# Changing a minibinder against an HTH marR-type domain-containing protein

The target is an HTH marR-type domain-containing protein.

Target sequence: MSESPDLPSSIGVLLRLLNQNFSMHVGQALAEAGFGDLGQMHSNVFTFVPEEGIQVSELATLARVRKQTMAQAVEELEKRGYIERHPDPSDKRGRLVFLTEKGKQVRPTAMQAGEKVEAHWSELLGEKELEDLRRLLQTLLRKLSEEGPA

Starting binder sequence: SAARQRRIKELVFDVLFNNKDLFFGSDAWEILRELYQAYLAYRRARRLHGADSPETRRAYRRFRRAARAAASNPPIRDDPALRALARLVLG

Predicted structure:
């Protein structure tokens, strides 16, 4: 009986390894699209900056990071052309942060890359099998959220 | 009241932060994105036009619809912050 290398039996480890594969391919796609100069510290900006703009202090509060840390991230993204700042019409002393056209492409590019990763996983595992896996993961997450503190 | 508005802001921000890891492109994230944008539009309308203006009432209706949509969405409906927000703005 020949043995293949065993994968970890821990579901927690399996999920981490799958997430690493998913994230690596999304990161590669972002780099290929010209967004390779982004790091982990910048992701909150692309997640939370709305169409109407947001002041840096509120963005920091929303993302639960220090104002100085967020200000540094915003400055870097502005220099790299992902964001711009404009006067806040409702607050003369404030400025609103907005995504530029370049910045607006980051999230759709990441989403498209994620769809391609899932399509590839579907080819490897089988379409029905991937959909079954999705449903089981969703079911478990729903049951965990229903527990509440006890 | 100012206390109520601070509470609404806190709950909206908690919902967005607690659920920031939802995949982009999922229905859940688009629902949360609409909740956030509707909240910001409501807050802006209150600041520019006052709490009782037609603009603010319209923006509040949009915000309530977004809160209801989020409260009906299985991935996010059980978030304690969203439950609290729904109680506060939907009754």
């Amino acid at each position: 009986m020949s043995e293949s290398p065993d994968l970890p039996s821990s579901i927690g480890v399996l999920l981490r390894l799958l997430n690493q594969n998913f994230s690596m391919h999304v990161g590669q796609a972002l780099a290929e699209a010209g967004f390779g100069d982004l790091g982990q510290m910048h992701s909150n900006v692309f997640t939370f900056v709305p169409e109407e703009g947001i002041q840096v202090s509120e963005l920091a509060t929303l993302a639960r990071v220090r104002k100085q840390t967020m200000a540094q991230a915003v400055e870097e993204l502005e220099k790299r052309g992902y964001i711009e700042r404009h006067p806040d019409p409702s607050d003369k002393r404030g400025r609103l942060v907005f995504l530029t056209e370049k910045g607006k492409q980051v999230r759709p590019t990441a989403m498209q890359a994620g769809e391609k990763v899932e399509a590839h996983w579907s080819e490897l595992l089988g379409e029905k099998e991937l959909e079954d896996l999705r449903r089981l993961l969703q079911t478990l997450l729903r049951k965990l959220s229903e527990e509440g503190p006890a | 009241s100012a206390a109520r508005q601070r509470r609404i802001k806190e709950l909206v921000f908690d919902v967005l932060f607690n659920n920031k890891d939802l995949f982009f492109g999922s229905d859940a994230w688009e629902i949360l994105r609409e909740l956030y944008q509707a909240y910001l539009a409501y807050r802006r309308a209150r600041r520019l036009h006052g709490a009782d203006s037609p603009e603010t009432r319209r923006a509040y209706r949009r915000f309530r619809r977004a809160a209801r949509a989020a409260a009906s969405n299985p991935p996010i409906r059980d978030d304690p912050a969203l439950r609290a927000l729904a109680r506060l703005v939907l009754g």

Every structure and every shift in binding described here is predicted, not measured.

## 1. Leucine in place of Phe17

With leucine in place of the binder's Phe17, predicted binding is about level with the starting design. Phe17, in helix 1, rests against the target's Ala63 and Arg64. The smaller leucine finds no lasting partner, and the binder docks differently, so the tie says little about the value of the original contacts. Phe17 stays.

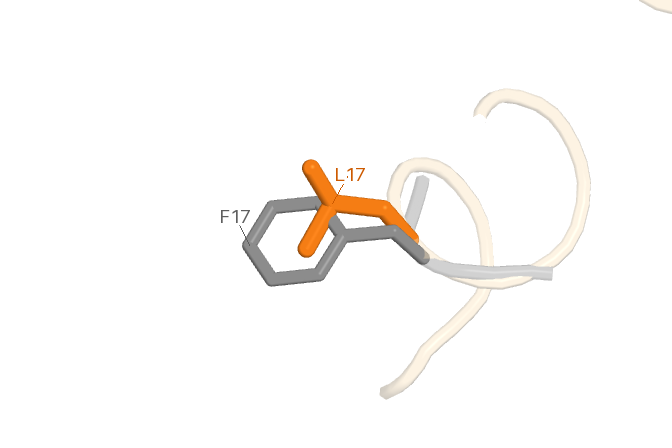
Leucine (orange) in place of Phe17 (gray), with the old binder laid onto the new pose and no target residue (blue in other close-ups) near enough to draw. The close-ups each come from a single predicted structure, whose polar contacts are dashed; the description keeps to bonds found in a majority of the models.

## 2. Alanine in place of Arg43

The likely effect of alanine in place of Arg43 is that binding gets much weaker. From the binder's helix 2, Arg43 forms a salt bridge with the target's Glu58. Alanine has neither the charge nor the reach to do so, and the mutant cannot be placed reliably on the target. The charge pair appears to be an anchor, and Arg43 stays.

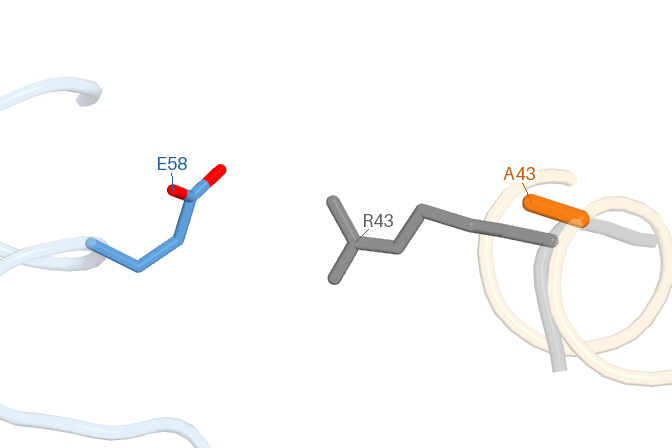
Alanine in place of Arg43, with the target's Glu58.

## 3. Tryptophan in place of Asp14

The mutant with tryptophan in place of Asp14 is predicted to bind far worse. Asp14, in binder helix 1, pairs with the positive charge of the target's Arg64. With tryptophan, no convincing docking emerges. The lost salt bridge, the added bulk or both could be responsible, and the change is dropped.

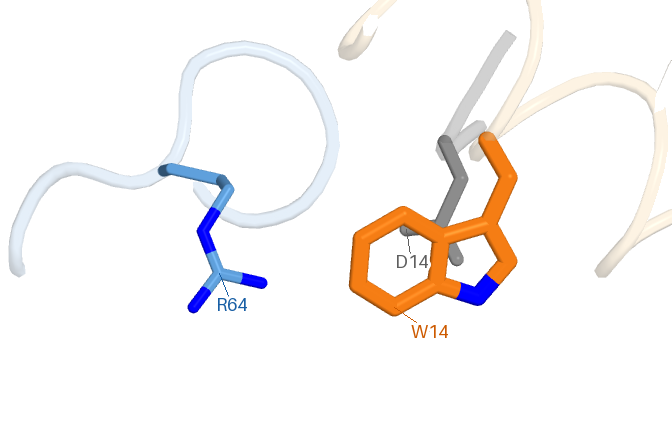
Tryptophan in place of Asp14, with the target's Arg64.

## 4. Glutamine in place of Arg33

For glutamine in place of Arg33, the computed verdict is much better binding. Arg33, in binder helix 2, only grazes the target's Glu51, and glutamine makes no persistent contact, so the contacts do not explain the gain. Possibly a long, charged side chain without a firm partner is costly to hold near the interface. This mutant becomes the best design so far.

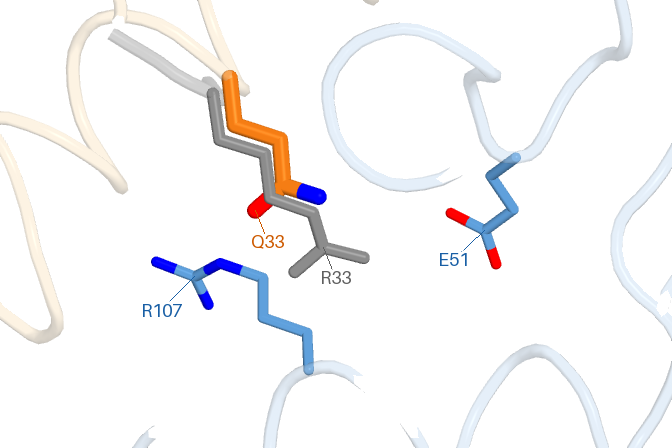
Glutamine in place of Arg33, with the target's Glu51 and Arg107.

## 5. Lysine in place of Arg47

Lysine in place of Arg47 brings little predicted difference from the best design so far. Arg47, in binder helix 2, hydrogen-bonds to Ser90 in a target loop. Lysine lies against the same serine and bonds to its backbone, suggesting that one long, positive hydrogen-bond donor can stand in for another. Arg47 is retained.

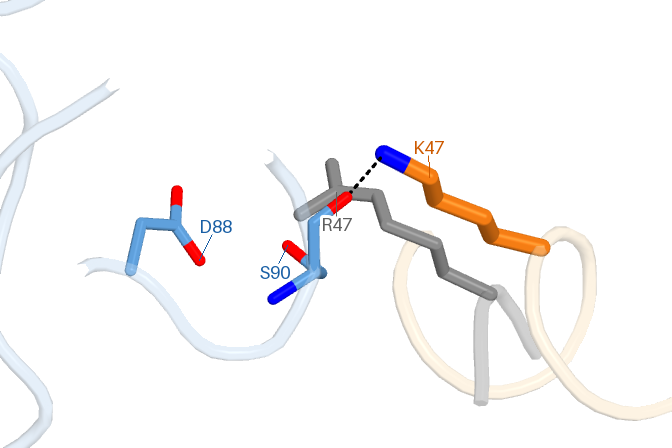
Lysine in place of Arg47, with the target's Asp88 and Ser90.

## 6. Glutamine in place of Asn18

Glutamine in place of Asn18 is expected to make binding much weaker. Asn18, in binder helix 1, merely brushes the target's Arg64. Glutamine offers the same amide on a side chain one carbon longer, yet the mutant has no dependable placement. So faint a contact does not account for so large a loss. Asn18 stays.

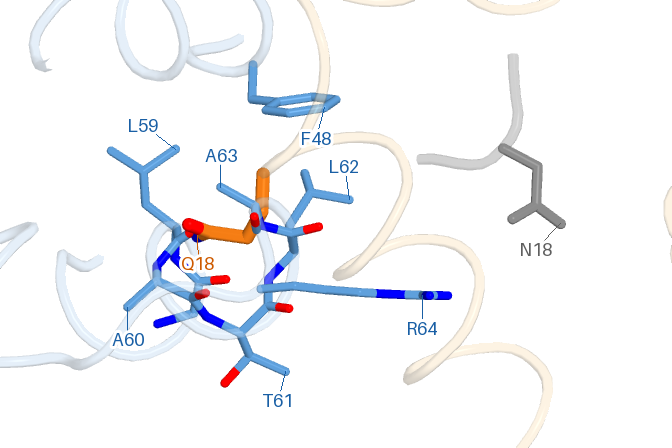
Glutamine in place of Asn18, laid onto the earlier design's pose, with the target's Phe48 and Glu58 through Arg64.

## 7. Leucine in place of Lys20

With leucine in place of Lys20, the modelled interface binds far worse. Lys20 reaches from a binder loop to lie against the target's Phe48, whereas the mutant's docking is uncertain. Lysine can offer an aromatic ring both a flexible carbon chain and a positive charge, and the shorter, branched leucine may be a poor substitute for either. Lys20 stays.

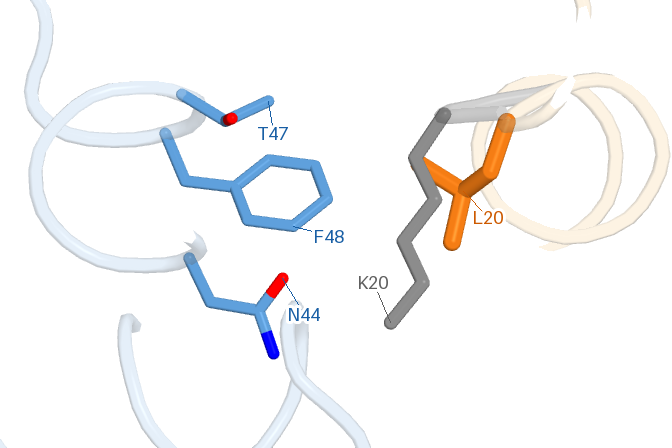
Leucine in place of Lys20, with the target's Asn44, Thr47 and Phe48.

## 8. Valine in place of Arg62

The prediction for valine in place of Arg62 is much worse binding. Arg62, in binder helix 3, has no stable contact with the target in the best design so far, yet the mutant lacks a well-defined docking. The contacts leave this unexplained. Valine's poor fit to helices or the loss of positive charge might contribute. Arg62 is kept.

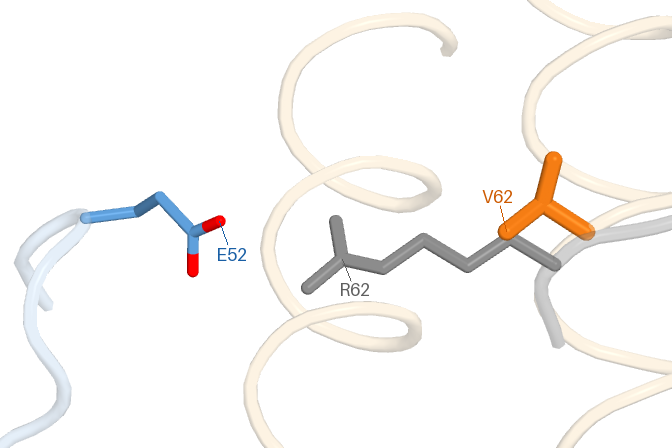
Valine in place of Arg62, laid onto the earlier design's pose, with the target's Glu52.

## 9. Glutamine in place of Arg47

Glutamine in place of Arg47 is a large predicted step back from the best design so far. The binder's arginine hydrogen-bonds to the target's Ser90, while the glutamine mutant yields no trustworthy complex. Since lysine is tolerated here, the position seems to need positive charge, length or both, beyond an ability to hydrogen-bond. Arg47 stays.

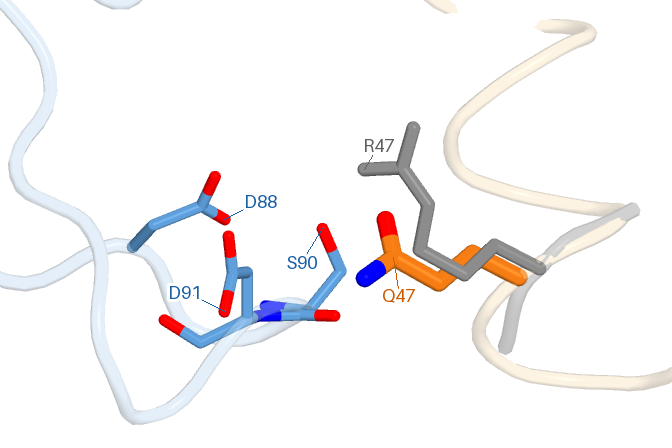
Glutamine in place of Arg47, laid onto the earlier design's pose, with the target's Asp88, Ser90 and Asp91.

## 10. Methionine in place of Phe13

The expected effect of methionine in place of Phe13 is much weaker binding. Phe13, in binder helix 1, presses against Leu62 on a target helix. Methionine is also hydrophobic, but the mutant settles into no clear position. A broad, rigid ring probably covers this patch better than a flexible chain does. Phe13 stays.

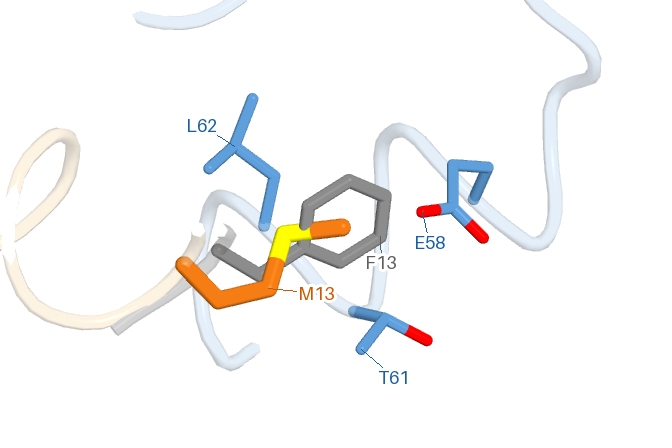
Methionine in place of Phe13, with the target's Glu58, Thr61 and Leu62.

## 11. Glutamine in place of Trp29

The mutant carrying glutamine in place of Trp29 is computed to bind far worse. Trp29, in binder helix 2, lies against the target's Thr47 and Arg107. With glutamine, the arrangement of the two proteins is unresolved, plausibly because a smaller, polar side chain cannot replace the wide face of the indole ring. Trp29 is retained.

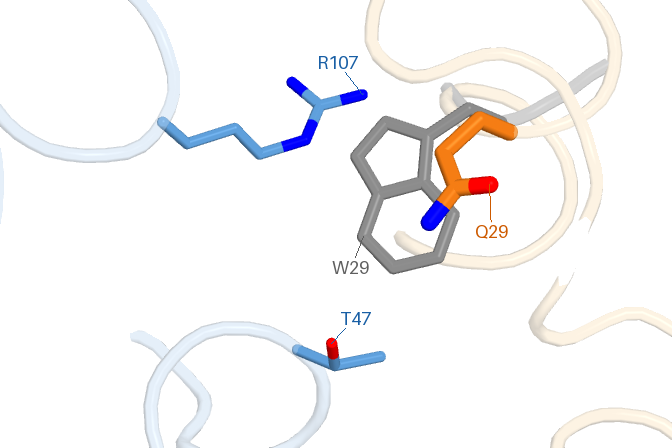
Glutamine in place of Trp29, laid onto the earlier design's pose, with the target's Thr47 and Arg107.

## 12. Lysine in place of Gln37

For lysine in place of Gln37, the predicted result is no real difference. Gln37, in binder helix 2, skims the target loop of Pro50, Glu51 and Glu52. Lysine adds a salt bridge to Glu51, but charge pairs compete with water, which may cancel the benefit. The change is not carried forward.

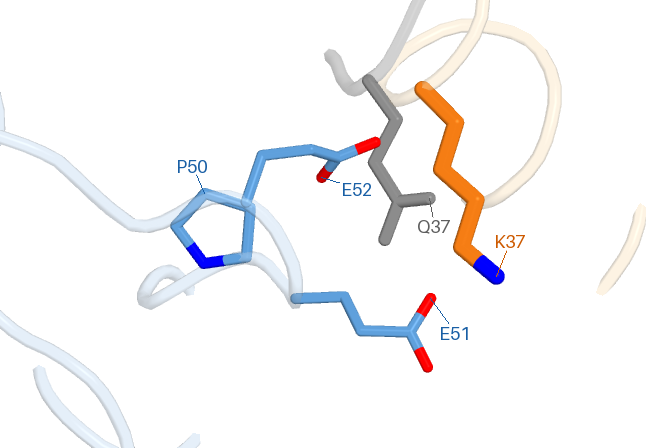
Lysine in place of Gln37, with the target's Pro50, Glu51 and Glu52.

## 13. Asparagine in place of Gln37

Asparagine in place of Gln37 is a predicted improvement on the best design so far. Where glutamine makes only glancing contact, asparagine hydrogen-bonds to the backbone of the target's Glu51 and nestles against Glu52. The binder's Arg44 also gains a hydrogen bond to the backbone of that Glu52. The shorter amide seems to fit this loop more closely, and Asn37 is carried forward alongside Gln33.

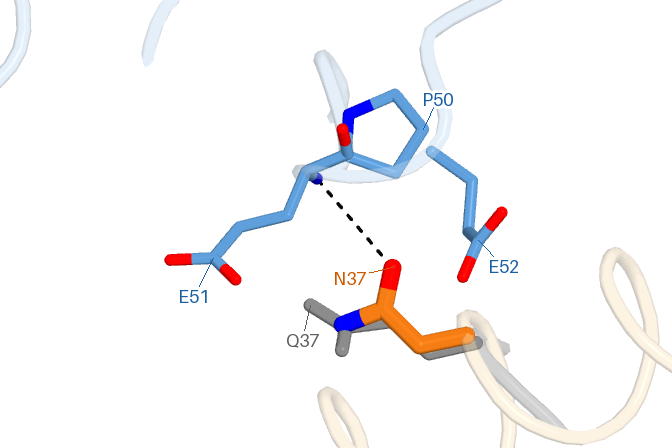
Asparagine in place of Gln37, with the target's Pro50, Glu51 and Glu52.

## 14. Leucine in place of Tyr36

Leucine in place of Tyr36 is expected to make binding stronger. Tyr36, in binder helix 2, hydrogen-bonds to the backbone of the target's Phe48 and touches Phe48, Pro50, Ile54 and Leu62. Leucine keeps only the Pro50 contact. However, the binder's Phe13 now meets the target's Thr61, and the binder's Gln33 bonds to the target backbone at Thr47. A smaller side chain may let the surrounding surfaces settle together. Leu36 joins the best design so far.

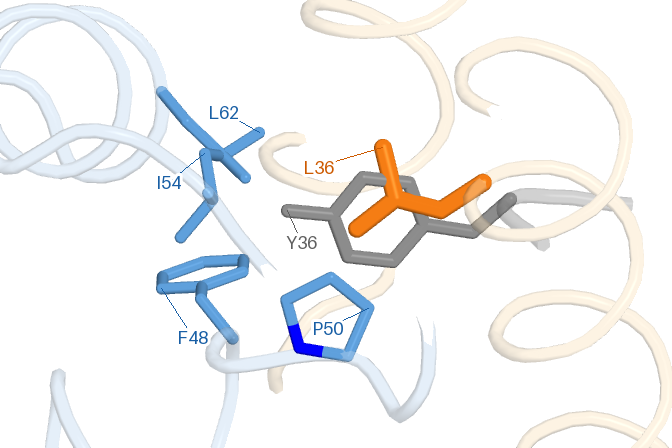
Leucine in place of Tyr36, with the target's Phe48, Pro50, Ile54 and Leu62.

## 15. Aspartate in place of Phe17

With aspartate in place of Phe17, the design is predicted to bind far worse. The binder's phenylalanine covers the target's Ala63 and Arg64. Aspartate still touches Arg64 and forms a salt bridge with it, but loses Ala63. As leucine is tolerated, losing the ring is unlikely to be the whole cause. Partly burying a negative charge may cost more than the bridge returns. Phe17 stays.

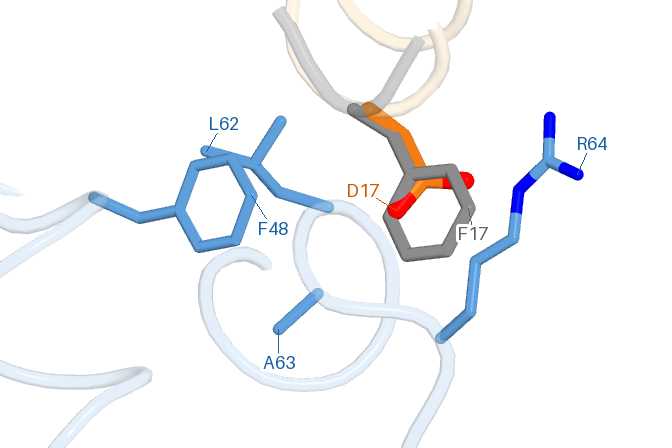
Aspartate in place of Phe17, with the target's Phe48, Leu62, Ala63 and Arg64.

## 16. Arginine in place of Lys9

The computed verdict on arginine in place of Lys9 is roughly a tie. From binder helix 1, either side chain forms a salt bridge with the target's Glu58. The shape of the positive group appears to matter little here, and Lys9 is kept.

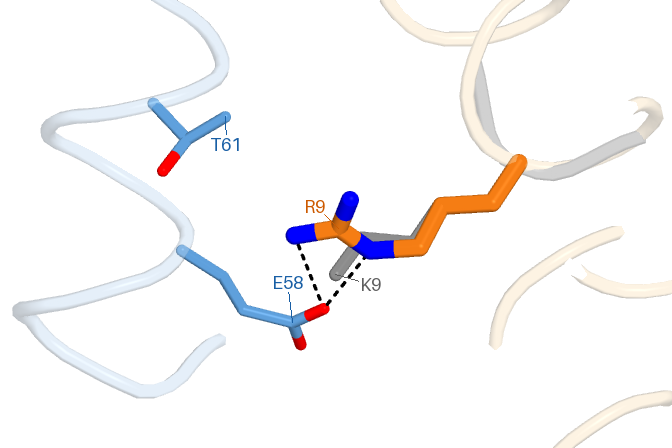
Arginine in place of Lys9, with the target's Glu58 and Thr61.

## 17. Tyrosine in place of Phe23

Tyrosine in place of Phe23 leaves predicted binding about equal to that of the best design so far. Phe23, in a binder loop, leans on the target's Thr47 and Arg107, and its backbone hydrogen-bonds to that arginine. Tyrosine holds no consistent contact with the target, so the contacts do not explain the tie. Phe23 stays.

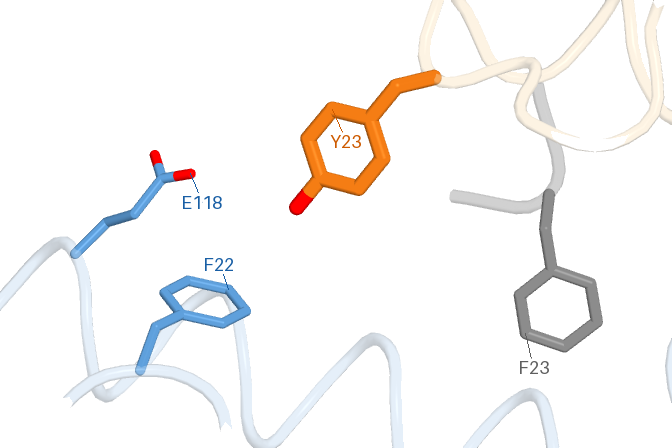
Tyrosine in place of Phe23, with the old binder laid onto the new pose and the target's Phe22 and Glu118 drawn.

## 18. Asparagine in place of Phe17

The likely effect of asparagine in place of Phe17 is that binding gets neither clearly stronger nor weaker. Instead of a ring lying on the target's Ala63 and Arg64, asparagine touches Phe48 and Arg64, and hydrogen-bonds to Arg64 and the backbone of Leu62 and Ala63. The binder's Asn18 also gains a bond to the target's Arg64, and its Leu36 reaches the target's Leu62.

These contacts seem to offset the lost ring. Unlike aspartate, asparagine is neutral and can donate hydrogen bonds to backbone carbonyls, which may explain why the two fare so differently. Phe17 is retained.

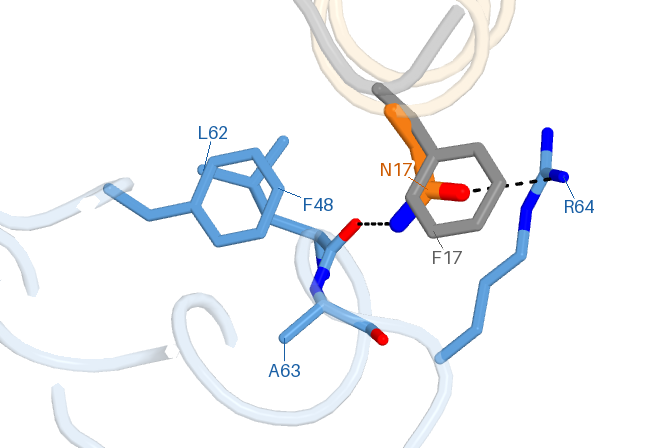
Asparagine in place of Phe17, with the target's Phe48, Leu62, Ala63 and Arg64.

## What this target wants from a binder

The best design overall is mutant 14, with glutamine in place of Arg33, leucine in place of Tyr36 and asparagine in place of Gln37. It is predicted to bind far better than the start, and its interface is modelled with confidence.

Final binder sequence: SAARQRRIKELVFDVLFNNKDLFFGSDAWEILQELLNAYLAYRRARRLHGADSPETRRAYRRFRRAARAAASNPPIRDDPALRALARLVLG

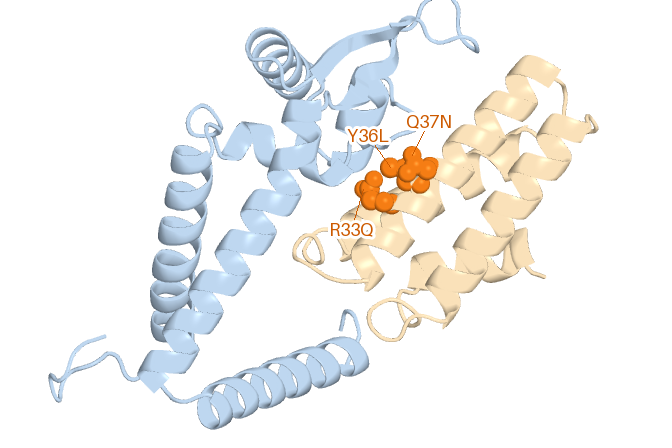
The final complex, with the target in pale blue, the binder in pale orange and the side chains that differ from the start as orange spheres.

The predictions favor close packing supported by complementary charges. For packing, they prefer aromatic rings at binder position 13, against the target's Leu62, and position 29, against its Arg107, with lysine at 20 against its Phe48. For charge, they favor Arg43 and either lysine or arginine at 9 facing the target's Glu58, Asp14 facing its Arg64, and a long, positive side chain at 47 beside its Ser90.

Along the target's stretch from Thr47 to Glu52, the predictions favor smaller, neutral side chains on binder helix 2: Gln33 and Asn37 to bond with the target backbone, and Leu36 to rest on the target's Pro50. Binder position 17 accepts phenylalanine, asparagine or, with different docking, leucine, but disfavors aspartate.

They also argue against treating lightly engaged residues as free to change. Replacing the binder's Asn18 with glutamine or Arg62 with valine is costly, and Arg62 forms a salt bridge with the target's Glu52 in the final model. Finally, avoid judging a change by its own contacts alone: a new salt bridge need not improve predicted binding, while a side chain that gives up contacts can help as its neighbors gain them.